Interviewer: The target is the SXP/RAL-2 family protein Ani s 5-like cation-binding domain-containing protein from Caenorhabditis.

Target sequence: MINILLVDNFLISFKRMPEKKEELLAAGLSSEAADGIIRIGEEAEEKAARIGQPKNVLDAIGRIGTLLKDLDTFIKTQSKQDQEAFKKVMEKKKAEMEAAAKK

Starting minibinder: SPLPPPRSFPDLLINLYVRARRSLRRLRRRLAALEASGLESARAEIRLIRRIIAALRAVKRRLAEMQGIDDNDDDD

The predicted pose of the binder on its target:
Amino acid sequence: MINILLVDNFLISFKRMPEKKEELLAAGLSSEAADGIIRIGEEAEEKAARIGQPKNVLDAIGRIGTLLKDLDTFIKTQSKQDQEAFKKVMEKKKAEMEAAAKK
Amino acid sequence: SPLPPPRSFPDLLINLYVRARRSLRRLRRRLAALEASGLESARAEIRLIRRIIAALRAVKRRLAEMQGIDDNDDDD
């Protein structure tokens, strides 16, 4: 049960994520890549509304795994420039979060 | 230490990676304690935790691949 709450919060956070295209463009992604990422998030939210709460922790993790697979597949269809921009933003964000968590 | 709330999709992915890593560490400690107990009553929980660890490892590995980071801590 504890792990369901952690995983559910991330799935539910898609509803509350600021999916503004401007933020993705500022991160260095093309308009096409940004649009695709937003659509994948919207589709995941729509599916969650149809099928309801995860039955257990494994179901919740499986839904995250499917979402990540869809995102990874989509990004790999994008330009090399978009793929590099995505990795750089993720590396920068990871470093920022690790520095903040140390305090 | 609390992580800041995600403000963008890349923030969400990083949060998932950190939380998966923290959850795996906690679950591995729990698993080790249950295995050391030798209790037959712990068998079902051991099986469930092993399945959850395997699933979280797969999620963590994919997140690392998507982010271009080396993901070998706590895995092997």
């Amino acid at each position: 049960m504890i792990n369901i709450l952690l995983v559910d919060n991330f799935l539910i956070s898609f509803k509350r994520m600021p999916e503004k295209k401007e933020e993705l463009l500022a991160a260095g992604l093309s308009s096409e890549a940004a649009d695709g990422i937003i659509r994948i998030g919207e589709e995941a939210e729509e599916k969650a509304a149809r099928i309801g709460q995860p039955k257990n922790v494994l179901d919740a993790i499986g839904r995250i795994g499917t979402l990540l697979k869809d995102l990874d597949t989509f990004i790999k269809t994008q330009s090399k420039q978009d793929q590099e921009a995505f990795k750089k933003v993720m590396e920068k964000k990871k470093a920022e979060m690790e520095a903040a968590a140390k305090k | 230490s609390p992580l800041p709330p995600p403000r963008s999709f890349p923030d969400l992915l990083i949060n998932l990676y950190v939380r998966a890593r923290r959850s795996l560490r906690r679950l591995r400690r729990r698993l080790a304690a249950l295995e050391a107990s030798g209790l037959e009553s712990a068998r079902a929980e051991i099986r469930l935790i092993r399945r959850i660890i395997a699933a979280l490892r797969a999620v963590k590995r994919r997140l690392a691949e998507m982010q271009g980071i080396d993901d070998n801590d706590d895995d092997d």

Designer: All structures and binding effects here are computed predictions, not laboratory measurements.

Interviewer: What does I14V+L16I do in the binder's first helix?

Designer: I14 touches target M90, K93, K94 and M97, and L16 meets target F10 and I64. The pair is predicted to be advantageous and becomes the baseline. V14 lets go of M90, and I16 of F10. Beta-branched side chains may fit better, though the contacts don't explain the gain.

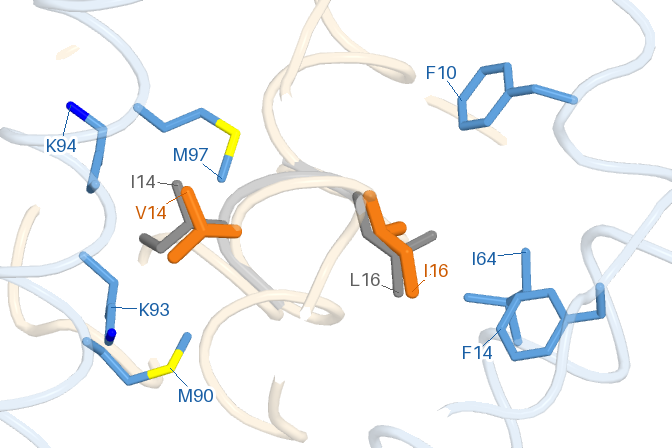
I14V+L16I near target F10, I64, M90 and M97, with old side chains gray, new ones orange and target residues blue. Dashes in these pictures mark polar contacts in a single prediction; the description keeps to bonds found in a majority of the models.

Interviewer: And L13F+E45V?

Designer: L13 sits against target L71, F86 and M90, while E45, in the second helix, grazes target I2. This is predicted to be severely damaging. F13 adds target L68, and V45 has no stable partner. The ring may crowd a hydrophobic pocket, but neither mutation is isolated.

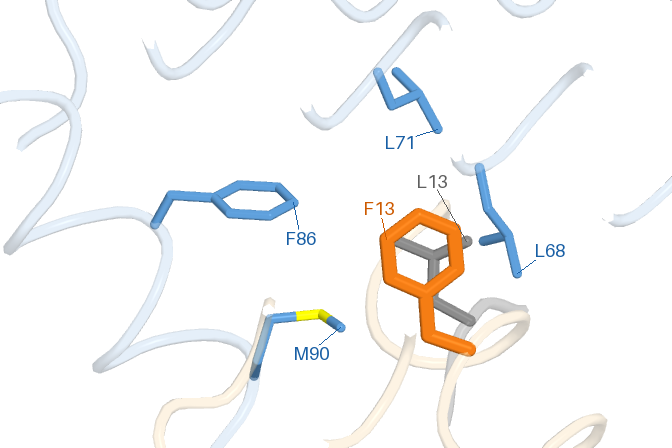
L13F among target L68, L71, F86 and M90.

Interviewer: What about R7G+A55Y?

Designer: R7, in the opening loop, brushes target M17 and E23; A55, in the second helix, rests on target I61. The prediction is damaging. G7 stays peripheral, and Y55 adds target L58. Glycine may loosen the loop, or tyrosine may be too bulky.

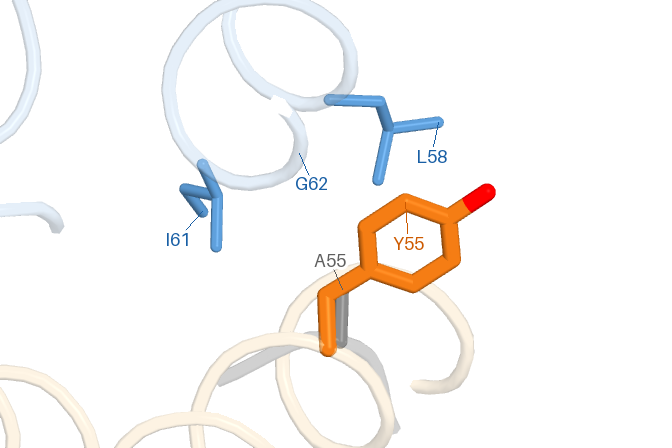
A55Y beside target L58, I61 and G62.

Interviewer: How does R30V fare?

Designer: R30, in the first helix, has no lasting target contact. Valine is predicted to be tolerated and makes none either, which probably explains the unchanged result. The baseline stays.

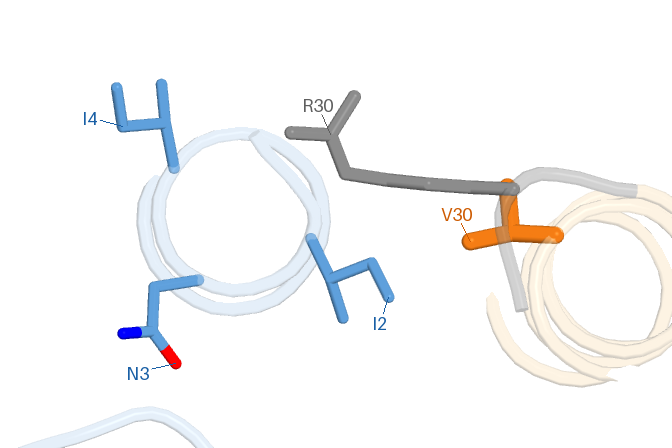
R30V with target I2, N3 and I4.

Interviewer: And E45L alone?

Designer: E45 only skims target I2, and replacing it is predicted to be tolerated, without benefit. L45 finds no steady partner, suggesting this position matters little and L13F was the likelier problem earlier.

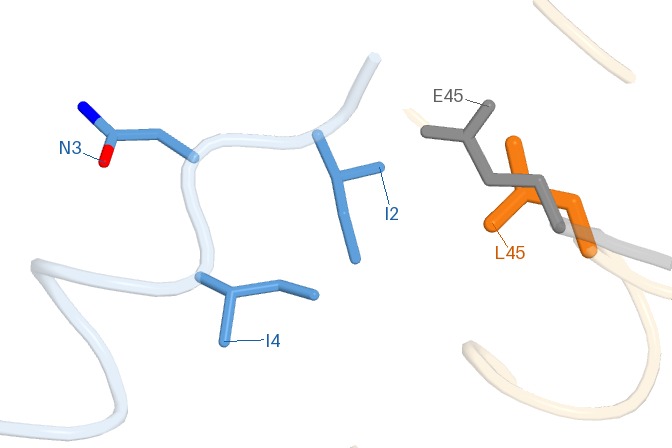
E45L with target I2, N3 and I4.

Interviewer: What happens with V14W+E45Y?

Designer: V14 lies against target K93, K94 and M97, with E45 at the fringe near target I2. The mutant is predicted to be tolerated but isn't kept. W14 has the same partners and Y45 has none. The binder shifts position, perhaps making room for the ring.

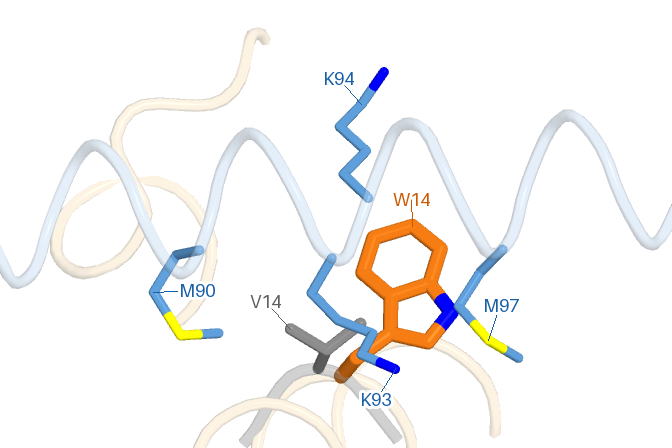
V14W against target M90, K93, K94 and M97.

Interviewer: What about Q67M, at the end of the second helix?

Designer: Q67 contacts target M90. The mutation is predicted to be advantageous and joins the baseline. M67 still meets M90, and binder N15 now touches target M97. A flexible, nonpolar side chain probably suits the neighboring methionine better than a polar amide does.

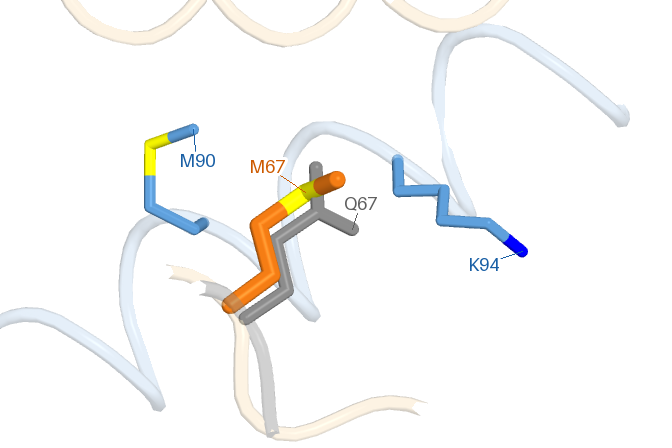
Q67M beside target M90 and K94.

Interviewer: And L13K+L56Q?

Designer: L13 touches target L71 and M90; L56, in the second helix, touches target F10 and I61. This is predicted to be severely damaging. The binder can't be placed reliably, so its new contacts are unknown. Burying a charge and an amide against hydrophobic surfaces is a plausible cost.

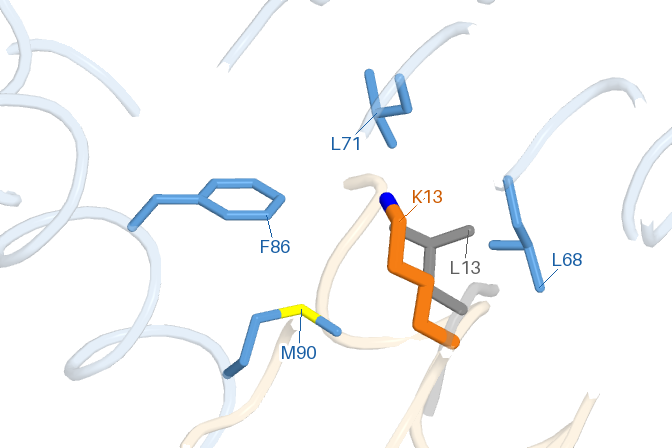
L13K with target L68, L71, F86 and M90.

Interviewer: What does R7K+D11E do?

Designer: R7 grazes target P18, and D11, in the first helix, forms a salt bridge with target K93. The pair is predicted to be tolerated, leaving the baseline unchanged. K7 makes only glancing contacts, and E11 touches K93 without the bridge, which therefore seems dispensable.

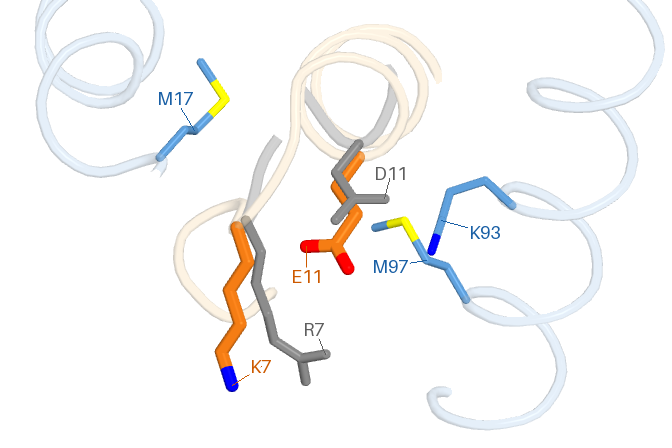
R7K+D11E near target M17, K93 and M97.

Interviewer: How about L13V+L48M?

Designer: L13 meets target L71 and M90, while L48, in the second helix, skims target L58. Together they are predicted to be damaging. M48 settles against L58, and V13 trades L71 for target L68. Every replacement of L13 so far accompanies a setback, suggesting leucine's shape matters, though each comes with another mutation.

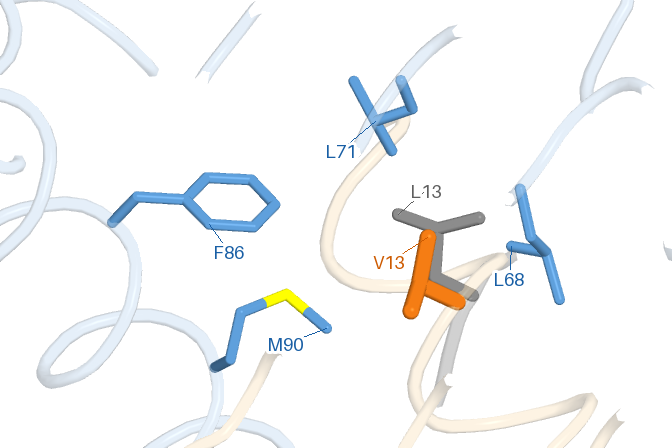
L13V among target L68, L71, F86 and M90.

Interviewer: And S8N+R62G?

Designer: Loop residue S8 lightly touches the target around E19 and E23. R62, in the second helix, lies along target L68 and K69 and forms a salt bridge with D72. The predicted effect is damaging. N8 hydrogen-bonds to E23, but G62 loses its partners. That loss, or glycine's weak helix preference, may outweigh the new bond.

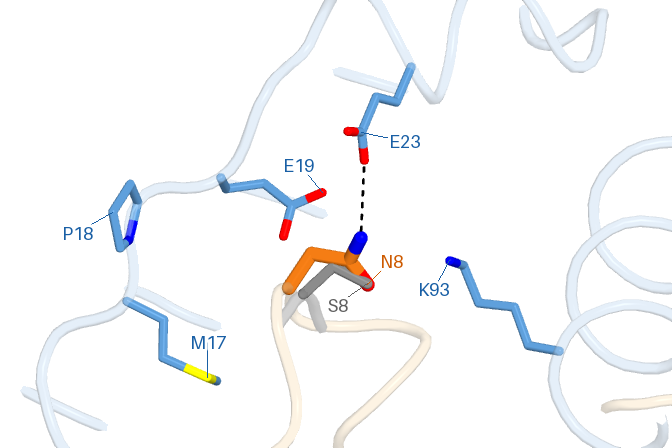
S8N near target M17, P18, E19, E23 and K93.

Interviewer: What about S1W+V59Q?

Designer: Terminal S1 hydrogen-bonds to the backbone of target A101, and V59, in the second helix, contacts target I64. This mutant is predicted to be damaging. W1 comes away, Q59 moves to target G65, and binder R62 loses its salt bridge. Either the released terminus or the polar group near a hydrophobic patch could be responsible.

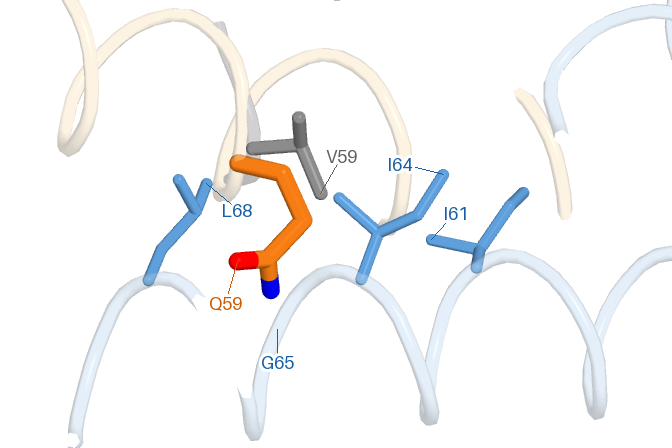
V59Q beside target I61, I64, G65 and L68.

Interviewer: How does D11E+R19Q compare?

Designer: D11 pairs with target K93, and R19, in the first helix, leans on target F10. The change is predicted to be tolerated and isn't adopted. E11 keeps the bridge and reaches target M97 but nears the target's acidic E23 and E96; Q19 just brushes target L6. Gains and losses may cancel.

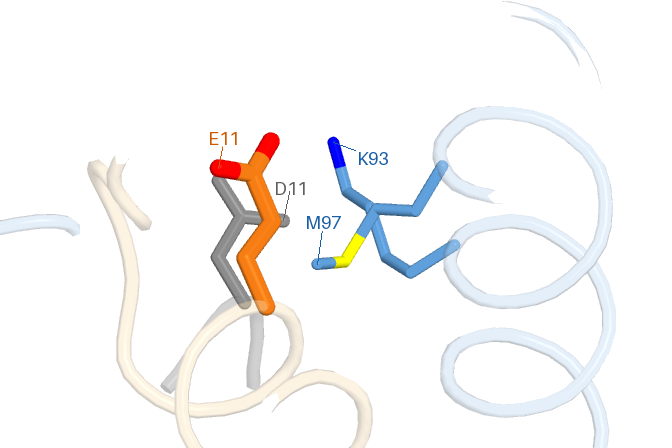
D11E beside target K93 and M97.

Interviewer: And A55F+L63E, both in the second helix?

Designer: A55 touches target I61, and L63 touches target L68. The combination is predicted to be damaging. Both partners remain, so contacts alone don't explain it. Glutamate may be costly against leucine, and an aromatic residue at position 55 may again be too large.

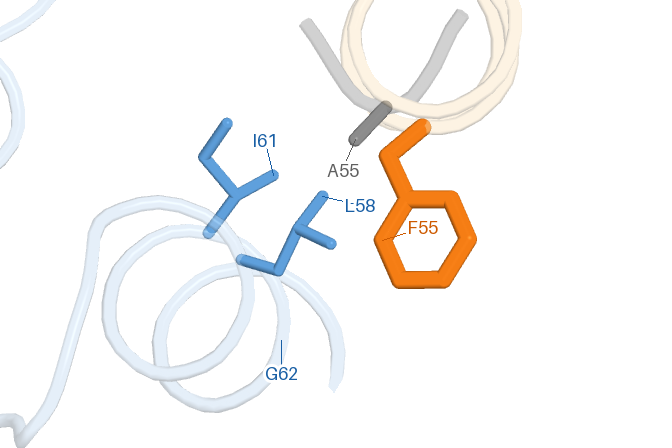
A55F beside target L58, I61 and G62.

Interviewer: What about P10V+V18I, both in the first helix?

Designer: P10 contacts target V89, and V18 grazes target M97. The pair is predicted to be advantageous and enters the baseline. V10 meets target E19, M90 and K93, with a backbone hydrogen bond to E19, which also bonds to binder S8. I18 reaches target M97 and E98. Replacing proline frees a backbone NH and isoleucine adds reach, so either could contribute.

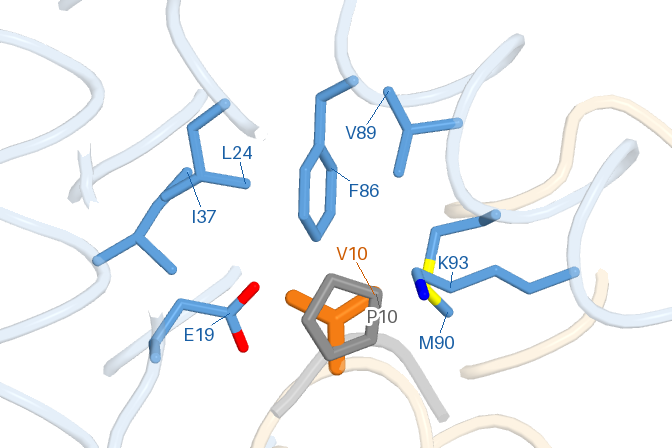
P10V among target E19, V89, M90 and K93.

Interviewer: And P2F+I69E?

Designer: P2 skims target A101, and I69, in the closing loop, touches target K94. The mutant is predicted to be tolerated, so the baseline holds. F2 remains marginal, while E69 forms a salt bridge with K94. The cost of shedding water may offset that attraction.

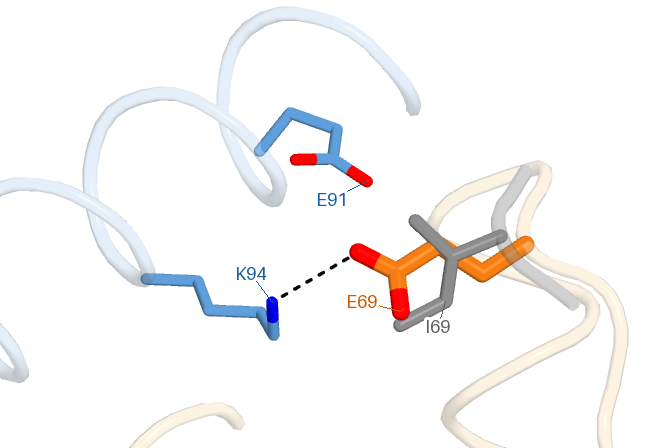
I69E near target E91 and K94.

Interviewer: What does R7E+I52M do?

Designer: R7 sits near the like-charged target K93; I52, in the second helix, contacts target V57 and L58. This is predicted to be tolerated and isn't carried forward. E7 pairs with target K20 and M52 adds target V7, but binder R19 and S23 lose contacts, possibly evening things out.

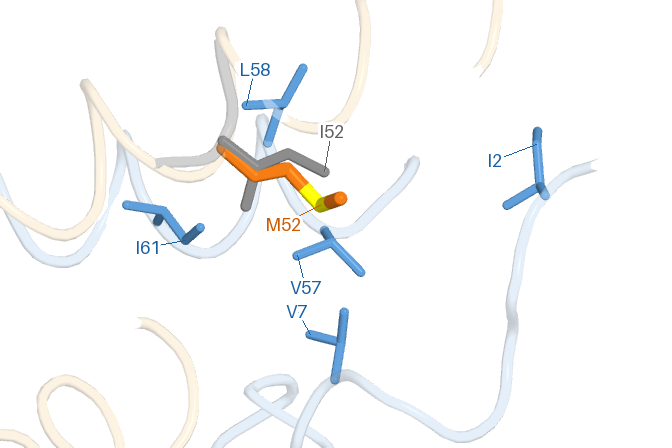
I52M among target V7, V57, L58 and I61.

Interviewer: And E45I+D74W?

Designer: E45 now rests against target I2, while D74, in the tail, has no stable partner. The pair is predicted to be tolerated, with no gain. Neither new residue holds a target contact, consistent with both being peripheral.

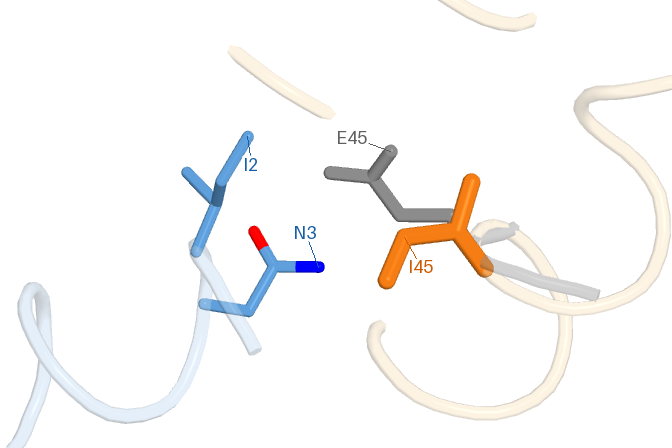
E45I near target I2 and N3.

Interviewer: Which design ranks highest overall?

Designer: The one carrying P10V+I14V+L16I+V18I+Q67M. It is predicted to be far better than the start, with a confidently modelled interface.

Its sequence: SPLPPPRSFVDLLVNIYIRARRSLRRLRRRLAALEASGLESARAEIRLIRRIIAALRAVKRRLAEMMGIDDNDDDD

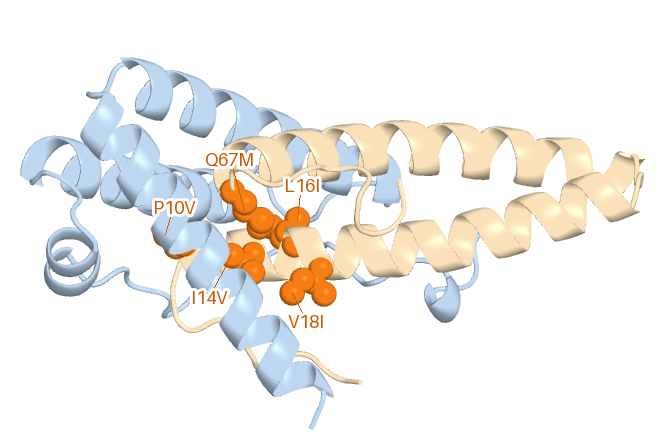
The final complex, with the target pale blue, the binder pale orange and side chains that differ from the start as orange spheres.

Interviewer: So what does this target want from a binder?

Designer: The predictions favor two helices presenting moderately sized nonpolar side chains. Binder V10, V14, I18 and M67 line the target helix from M90 to E98, with L13 beside M90. Binder I16, A55, L56, V59 and L63 cover target I61, I64 and L68. Among the retained mutations, only Q67M shows its predicted benefit alone.

Around that core, they favor a backbone hydrogen bond from binder position 10 to target E19, and arginine at binder position 62 facing target D72. Binder positions 30, 45 and 74 appear permissive, and extra salt bridges bring no evident gain. Although the evidence comes from paired mutations, the predictions argue against replacing binder L13, putting aromatic rings at 55, placing glycine at 62, or introducing polar side chains at 56, 59 and 63.